Client: What is the target, and where does the binder sit?

Consultant: It is a family 3 solute-binding protein domain from Bradyrhizobium diazoefficiens. The site spans helices, strands and loops, with many nonpolar side chains.

Client: The binder is an 81-residue minibinder, and these are the sequences.

Target: MIADREAQGETHLRISKPYYRTGVALAVPSASTLTSFKSLNEHTKVGVQVGSVAAMIISQRHVPTSTFGFESDSLEALSNNEIDAAAVTPTVASYFNLTHPDKALRILDRDESTVDLNWNVAVGMVRPDDALREAMDGALDRLRTDGTVDRIYKSYGVVLQAPR

Starting binder: GRAALFALPEEILADDEPYEIFIVNADDPDAPVVSVTFARVNGRLVVSARLLPPDRPLDRPLPASAEVVDGDIRITVDPDR

The two are predicted to dock like this:
Amino acid sequence: MIADREAQGETHLRISKPYYRTGVALAVPSASTLTSFKSLNEHTKVGVQVGSVAAMIISQRHVPTSTFGFESDSLEALSNNEIDAAAVTPTVASYFNLTHPDKALRILDRDESTVDLNWNVAVGMVRPDDALREAMDGALDRLRTDGTVDRIYKSYGVVLQAPR
Amino acid sequence: GRAALFALPEEILADDEPYEIFIVNADDPDAPVVSVTFARVNGRLVVSARLLPPDRPLDRPLPASAEVVDGDIRITVDPDR
Repeated sequence: MIADREAQGETHLRISKPYYRTGVALAVPSASTLTSFKSLNEHTKVGVQVGSVAAMIISQRHVPTSTFGFESDSLEALSNNEIDAAAVTPTVASYFNLTHPDKALRILDRDESTVDLNWNVAVGMVRPDDALREAMDGALDRLRTDGTVDRIYKSYGVVLQAPR
Repeated sequence: GRAALFALPEEILADDEPYEIFIVNADDPDAPVVSVTFARVNGRLVVSARLLPPDRPLDRPLPASAEVVDGDIRITVDPDR
């Protein structure tokens, strides 16, 4: 566990090269008039995952929030009209739609201009030697360039972006 | 949103020795999002994954699977339902 290694006072994650980019989107009911994060106001209750950056950013804009342990819980609440929108990763929302076609939600375009809501993904390792780091970067590059990443995320209804 | 796909070279994995890696936001690498542990046990890859939110760690297992492709272990961590 990373927490156990941090208790030793010397543990620090070394990361691979980033291999894809993701972020937070809004999911809304099909009939919703919401069009973006900018549409949110004091009358729009947004489901957020506990401890997430989205929770902090949305609440700082004085938008009311409901807090959930999992993003899928917020989507269930949204589908039951308990909240007006949910801030979730697009893969979770797309998977919900694939598995609940009678309750399909609109997934609004991500706000790429909000740096804190979009990020590159990498693999973290504890004190890897140089050979492991190089081998990991190679494996991730093969995964990305052979189309496997795109193919798998497409099965969730998502087109991934290259890291920036 | 915790769907993750990653790969690592098979050669790093010794039999019956678990190995742990983390999925991270590259801009905040000391706050990992997912912990993935895997090992080869009796010739089979065994994988488990946990969600690690930045402020409040949740010790809940995530569905995960692994396969070997051309000497790489490819691991998928399924999204939370």

Consultant: Every structure here is a computational estimate, as is every rise, fall or tie in binding. Each candidate is compared with the parent sequence, the best design so far.

Client: Binder Phe6, in the first strand, rests against target Tyr19 and Val123. Would phenylalanine 6 to leucine compromise the hold?

Consultant: Unlikely; the predicted hold stays about the same, so the parent stands. Leucine only grazes those residues and target Leu140 and Leu143, suggesting that a smaller nonpolar side chain suffices.

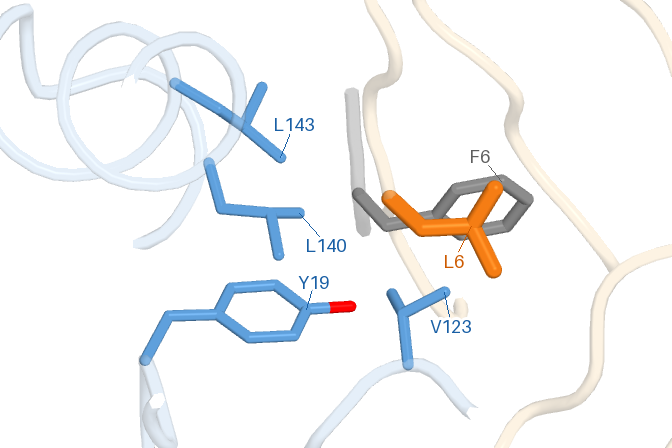
Phenylalanine 6 to leucine near target Tyr19, Val123, Leu140 and Leu143, with the old side chain gray, the new one orange and target residues blue. Only one of the repeated predictions is pictured each time, with dashes for its possible hydrogen bonds; a bond that most other predictions lack is treated as absent in the text.

Client: Binder Leu5 contacts target Leu143, Thr148, Val149 and Ile152. Binder Arg74, in the sixth strand, meets target Leu143, salt-bridges Asp146 and hydrogen-bonds to Thr148. How does affinity change with leucine 5 to valine plus arginine 74 to lysine?

Consultant: Predicted affinity holds steady, and neither is kept. Valine still reaches target Leu143 and Ile152, while lysine reproduces arginine's contacts, plausibly because it is also long and positive.

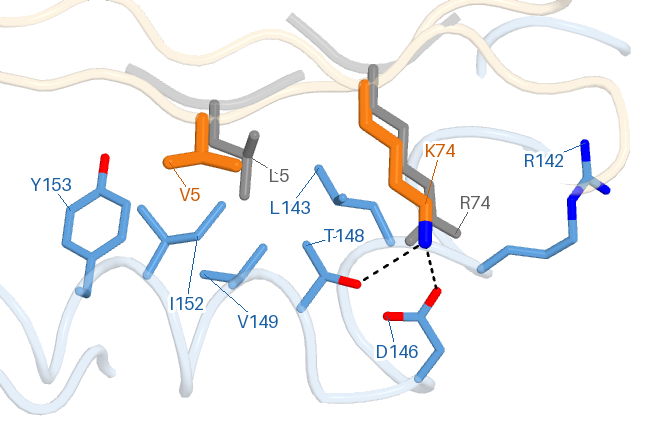
Leucine 5 to valine and arginine 74 to lysine, with target Leu143, Asp146, Thr148 and Ile152.

Client: Binder loop residue Asp55 brushes target Gly51, and Arg74 pairs with target Asp146. What happens with aspartate 55 to glutamine and arginine 74 to aspartate?

Consultant: Predicted binding decreases sharply. Gln55 skims target Gln49, Asp74 has no stable partner, and the binder shifts. Putting a negative charge near target Asp146 is a likely cause, though the two mutations are not separated.

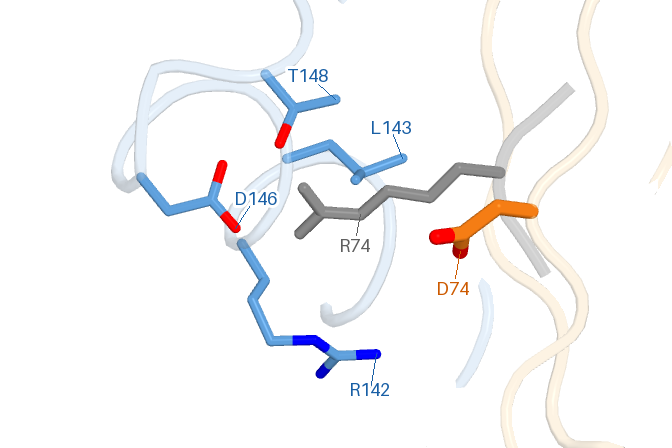
Arginine 74 to aspartate, with target Arg142, Leu143, Asp146 and Thr148.

Client: Binder Pro9, in the first strand, lies against target Ala135. Is the proline 9 to alanine candidate stronger or weaker than the parent?

Consultant: Weaker, by prediction. Alanine makes no lasting contact, the binder moves, and its Leu5 loses a backbone hydrogen bond to target Tyr19. Proline's rigid ring may help seat this strand.

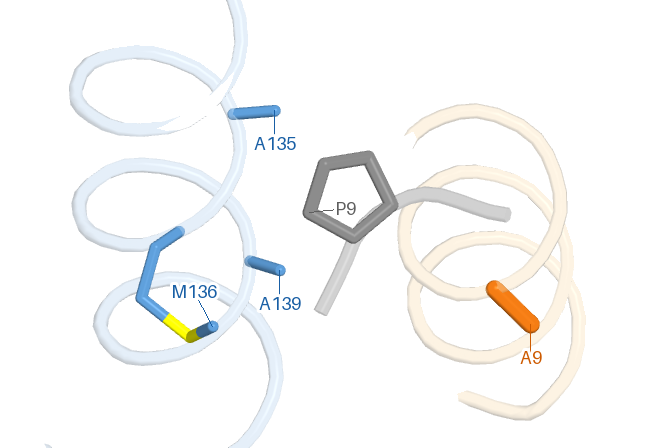
Proline 9 to alanine, with target Ala135, Met136 and Ala139.

Client: Besides its side-chain contacts, binder Leu5 hydrogen-bonds through its backbone to target Tyr19 and Tyr153. Would leucine 5 to valine alone be an upgrade?

Consultant: No, the prediction is more of a wash, and leucine stays. Valine keeps the bond to target Tyr19 and touches Leu143 and Ile152, which apparently is enough.

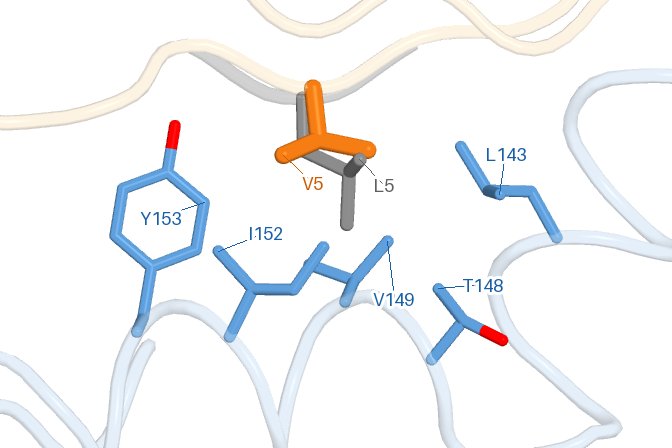
Leucine 5 to valine, with target Leu143, Thr148, Val149, Ile152 and Tyr153.

Client: Binder Pro57 sits in a loop without a consistent target contact. Would proline 57 to leucine loosen the hold?

Consultant: Unlikely; the modelled hold tightens, and this becomes the parent sequence. Leucine has no consistent contact either, but binder Arg60 gains a hydrogen bond to the backbone of target Gly69. Removing proline may let the loop settle differently; direct contacts don't explain the gain.

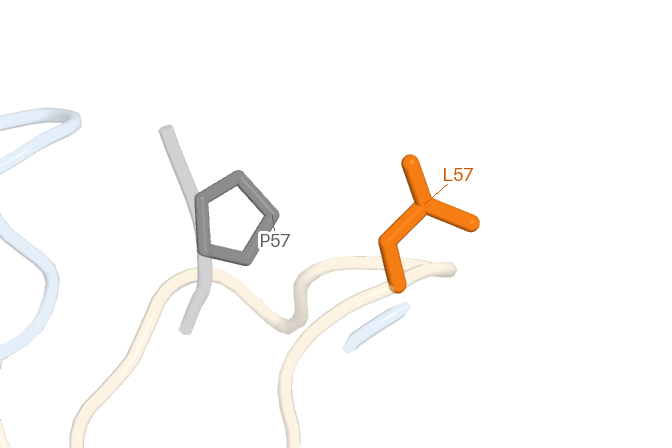
Proline 57 to leucine, with the old binder overlaid on the new pose and no target residue near enough to draw.

Client: In the binder's second strand, Phe22 touches target Ile2, Leu13 and Gly124, and Val24 touches Ala122. What do phenylalanine 22 to lysine and valine 24 to isoleucine do to affinity?

Consultant: Predicted affinity falls. Backbone hydrogen bonds to target Gly124 and Ala122 survive and isoleucine adds target Ile15, but lysine loses Ile2. A charge may suit this nonpolar patch poorly, although either mutation could be responsible.

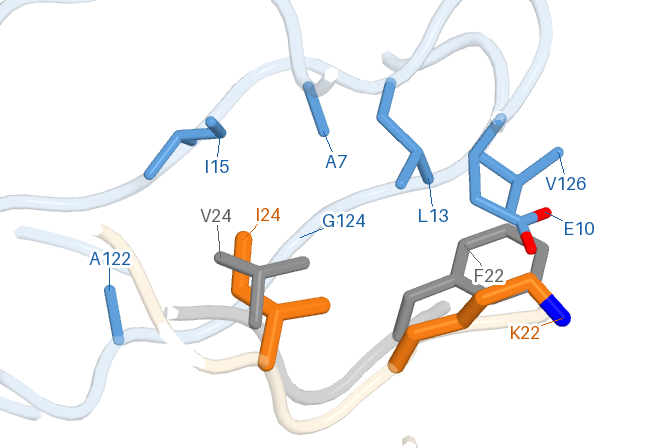
Phenylalanine 22 to lysine and valine 24 to isoleucine, with target Leu13, Ile15, Ala122 and Gly124.

Client: In the binder's opening loop, Arg2 hydrogen-bonds to target Gln49 and salt-bridges Glu71, while Ala3 meets target Tyr153. What happens with arginine 2 to proline and alanine 3 to proline?

Consultant: Predicted binding increases, and both pass into the parent sequence. Pro2 nestles among target Thr91, Val92, Tyr95, Tyr153 and Tyr156. Pro3 touches target Ile152 and Tyr156 and keeps a backbone hydrogen bond to Tyr153. Proline rings stack well on aromatics and stiffen a chain, which may outweigh the lost salt bridge. The credit belongs to the pair.

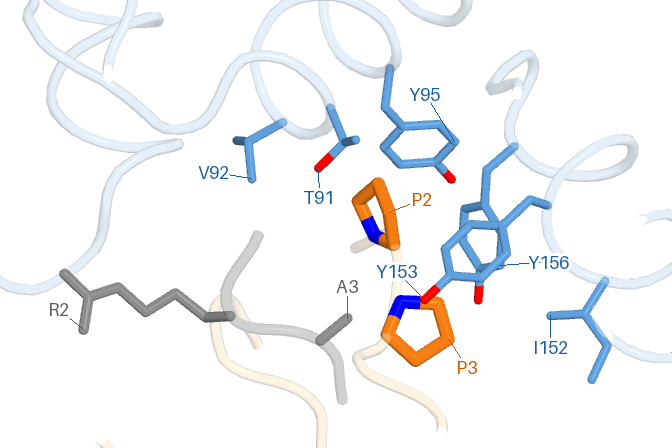
Arginine 2 to proline and alanine 3 to proline, with the old binder overlaid on the new pose, near target Tyr95, Ile152, Tyr153 and Tyr156.

Client: Binder loop residue Ile12 touches target Leu132, and Arg74 still bonds to target Asp146 and Thr148. Is isoleucine 12 to arginine with arginine 74 to tyrosine stronger or weaker?

Consultant: Weaker in the prediction. Arg12 meets target Ala135 instead. Tyr74 lies against target Leu143, Thr148 and Ile152 but forms neither polar bond. Losing the salt bridge or the Leu132 contact could each account for it.

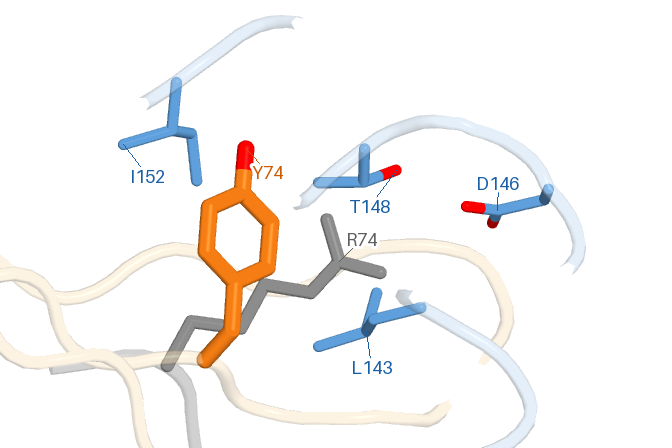
Arginine 74 to tyrosine, with target Leu143, Asp146, Thr148 and Ile152.

Client: Binder Phe22 covers target Ile2, Leu13 and Gly124. Suppose someone swaps phenylalanine 22 to alanine: is that an upgrade?

Consultant: No, it is a predicted tie, so phenylalanine remains. Alanine keeps only the backbone bond to target Gly124, while binder Leu8 gains target Leu132 and Ala135. The ring seems dispensable, perhaps because contacts elsewhere compensate.

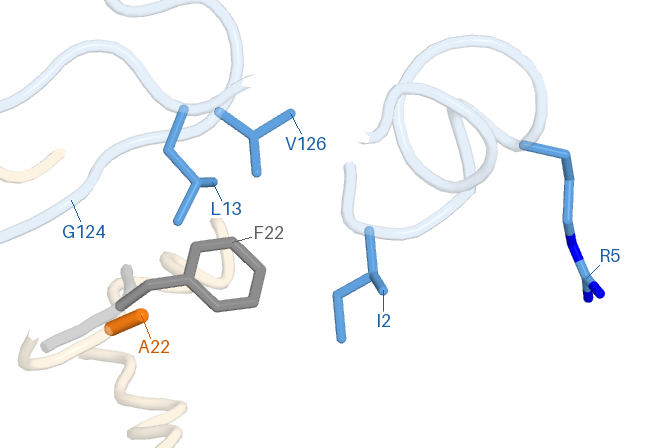
Phenylalanine 22 to alanine, with target Ile2, Leu13, Gly124 and Val126.

Client: Binder Leu5 now sits against target Val149, Ile152 and Tyr153, and loop residue Glu11 grazes target Ala135. Would leucine 5 to arginine with glutamate 11 to arginine compromise the hold?

Consultant: Yes, severely, according to the prediction. Arg5 retains only target Ile152 and loses the backbone bond to Tyr19, while Arg11 finds no regular partner. A charge in that nonpolar pocket is the likelier culprit, but it isn't tested alone.

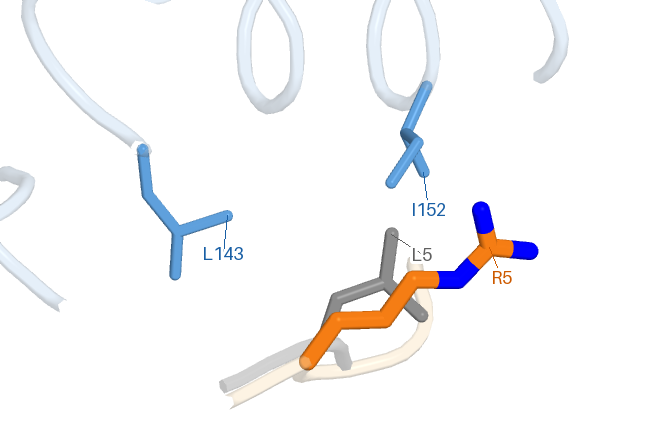
Leucine 5 to arginine, with the old binder overlaid on the new pose, near target Leu143 and Ile152.

Client: Binder Phe6 leans on target Tyr19. Describe the change in affinity from phenylalanine 6 to tryptophan.

Consultant: Predicted affinity falls. Tryptophan contacts target Met136 and Leu140 instead, and the binder loses contacts with target Leu132, Ala139 and Leu143. Since leucine is tolerated, the larger ring probably crowds the site.

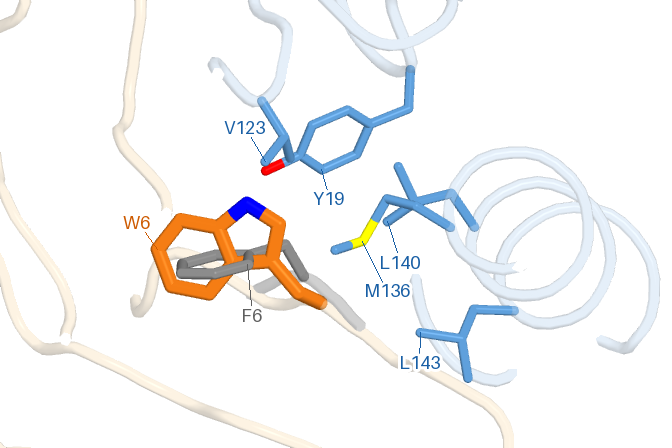
Phenylalanine 6 to tryptophan, with target Tyr19, Val123, Met136 and Leu140.

Client: Binder Leu8, in the first strand, touches target Met136. What happens with leucine 8 to valine?

Consultant: Computed binding stays put, as does the parent. Valine also reaches target Met136, so a shorter nonpolar side chain appears adequate.

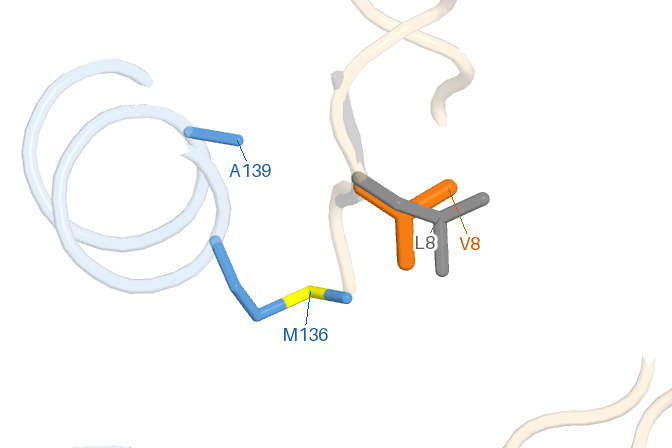
Leucine 8 to valine, with target Met136 and Ala139.

Client: Binder Ala4, in the same strand, only brushes target Tyr153. Is alanine 4 to valine stronger or weaker?

Consultant: Neither; it is predicted to be on par, and is not adopted. Valine skims target Tyr19, Tyr20 and Tyr153, probably too lightly to matter.

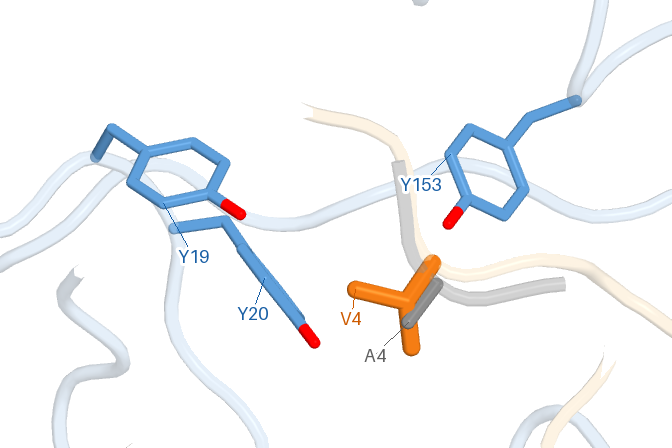
Alanine 4 to valine, with target Tyr19, Tyr20 and Tyr153.

Client: Binder Pro9 now contacts target Ala135 and Met136, while Glu20, in the second strand, has no firm partner. Would proline 9 to serine with glutamate 20 to valine be an upgrade?

Consultant: No, a large predicted downgrade. Serine loses both contacts, valine just grazes target Ala3, and the binder shifts. That echoes alanine at position 9 and points to the missing proline, though Val20 may contribute.

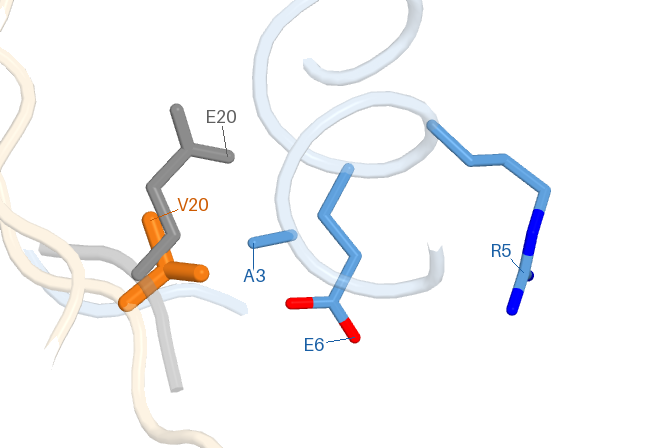
Glutamate 20 to valine, with target Ala3, Arg5 and Glu6.

Client: Binder Gly1, at the chain's tip, skims target Tyr95 and Tyr156, and Phe22 meets target Ile2, Leu13 and Gly124. Would glycine 1 to glutamine with phenylalanine 22 to leucine compromise the hold?

Consultant: Yes, the predicted hold is much weaker. Gln1 brushes target Glu71, Thr89, Thr91 and Val92, and Leu22 keeps Leu13 and the Gly124 bond. The binder shifts, and its Pro2 leaves target Tyr95 and Tyr156. Glutamine may dislodge the tip, but leucine could share the blame.

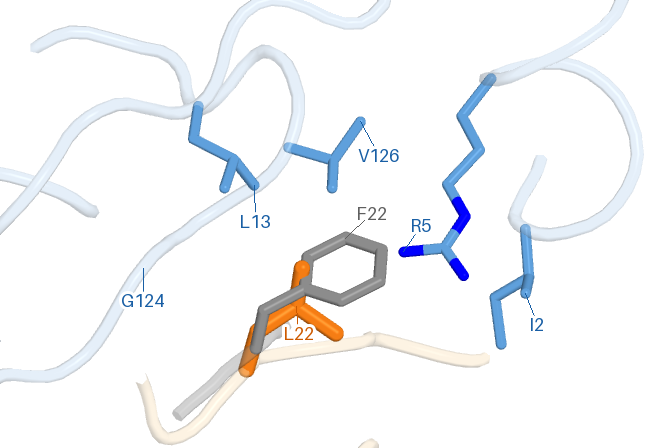
Phenylalanine 22 to leucine, with target Ile2, Leu13, Gly124 and Val126.

Client: With binder Phe22 on that same patch, how does phenylalanine 22 to methionine change affinity?

Consultant: Predicted affinity falls. Methionine keeps target Leu13 and the Gly124 bond but loses Ile2. Alanine gives up more without penalty, so these contacts don't explain the drop.

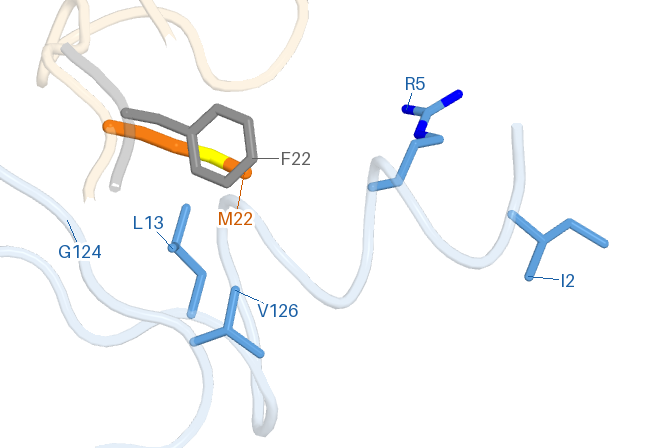
Phenylalanine 22 to methionine, with target Ile2, Leu13, Gly124 and Val126.

Client: Which design comes out best?

Consultant: The one carrying proline 57 to leucine, arginine 2 to proline and alanine 3 to proline. It is predicted to bind far better than the start, with a confidently modelled interface.

Final binder: GPPALFALPEEILADDEPYEIFIVNADDPDAPVVSVTFARVNGRLVVSARLLPPDRLLDRPLPASAEVVDGDIRITVDPDR

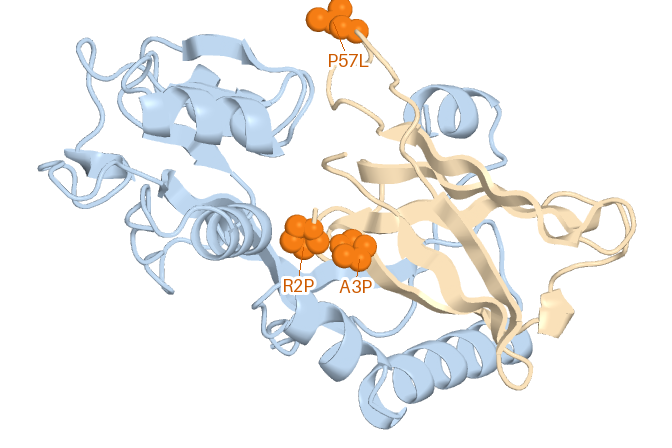
The whole final complex, with the target pale blue, the binder pale orange and side chains that differ from the start as orange spheres.

Client: What does this target want from a binder?

Consultant: The predictions favor prolines at binder positions 2 and 3, against the target's Tyr95, Tyr153 and Tyr156. Along the first strand, they favor leucine or valine at 5 and 8, phenylalanine or leucine at 6, and proline at 9 against target Ala135 and Met136. Binder positions 22, 24 and 26 supply backbone hydrogen bonds to target Gly124, Ala122 and Asn120, with phenylalanine or alanine preferred at 22. Binder position 74 suits arginine or lysine opposite target Asp146, and leucine beats proline at 57, apparently indirectly.

They disfavor tryptophan at binder position 6, methionine at 22 and replacing Pro9. With less certainty, because these mutations come in pairs, they also argue against glutamine at 1, a positive charge at 5, 12 or 22, and losing the positive charge at 74.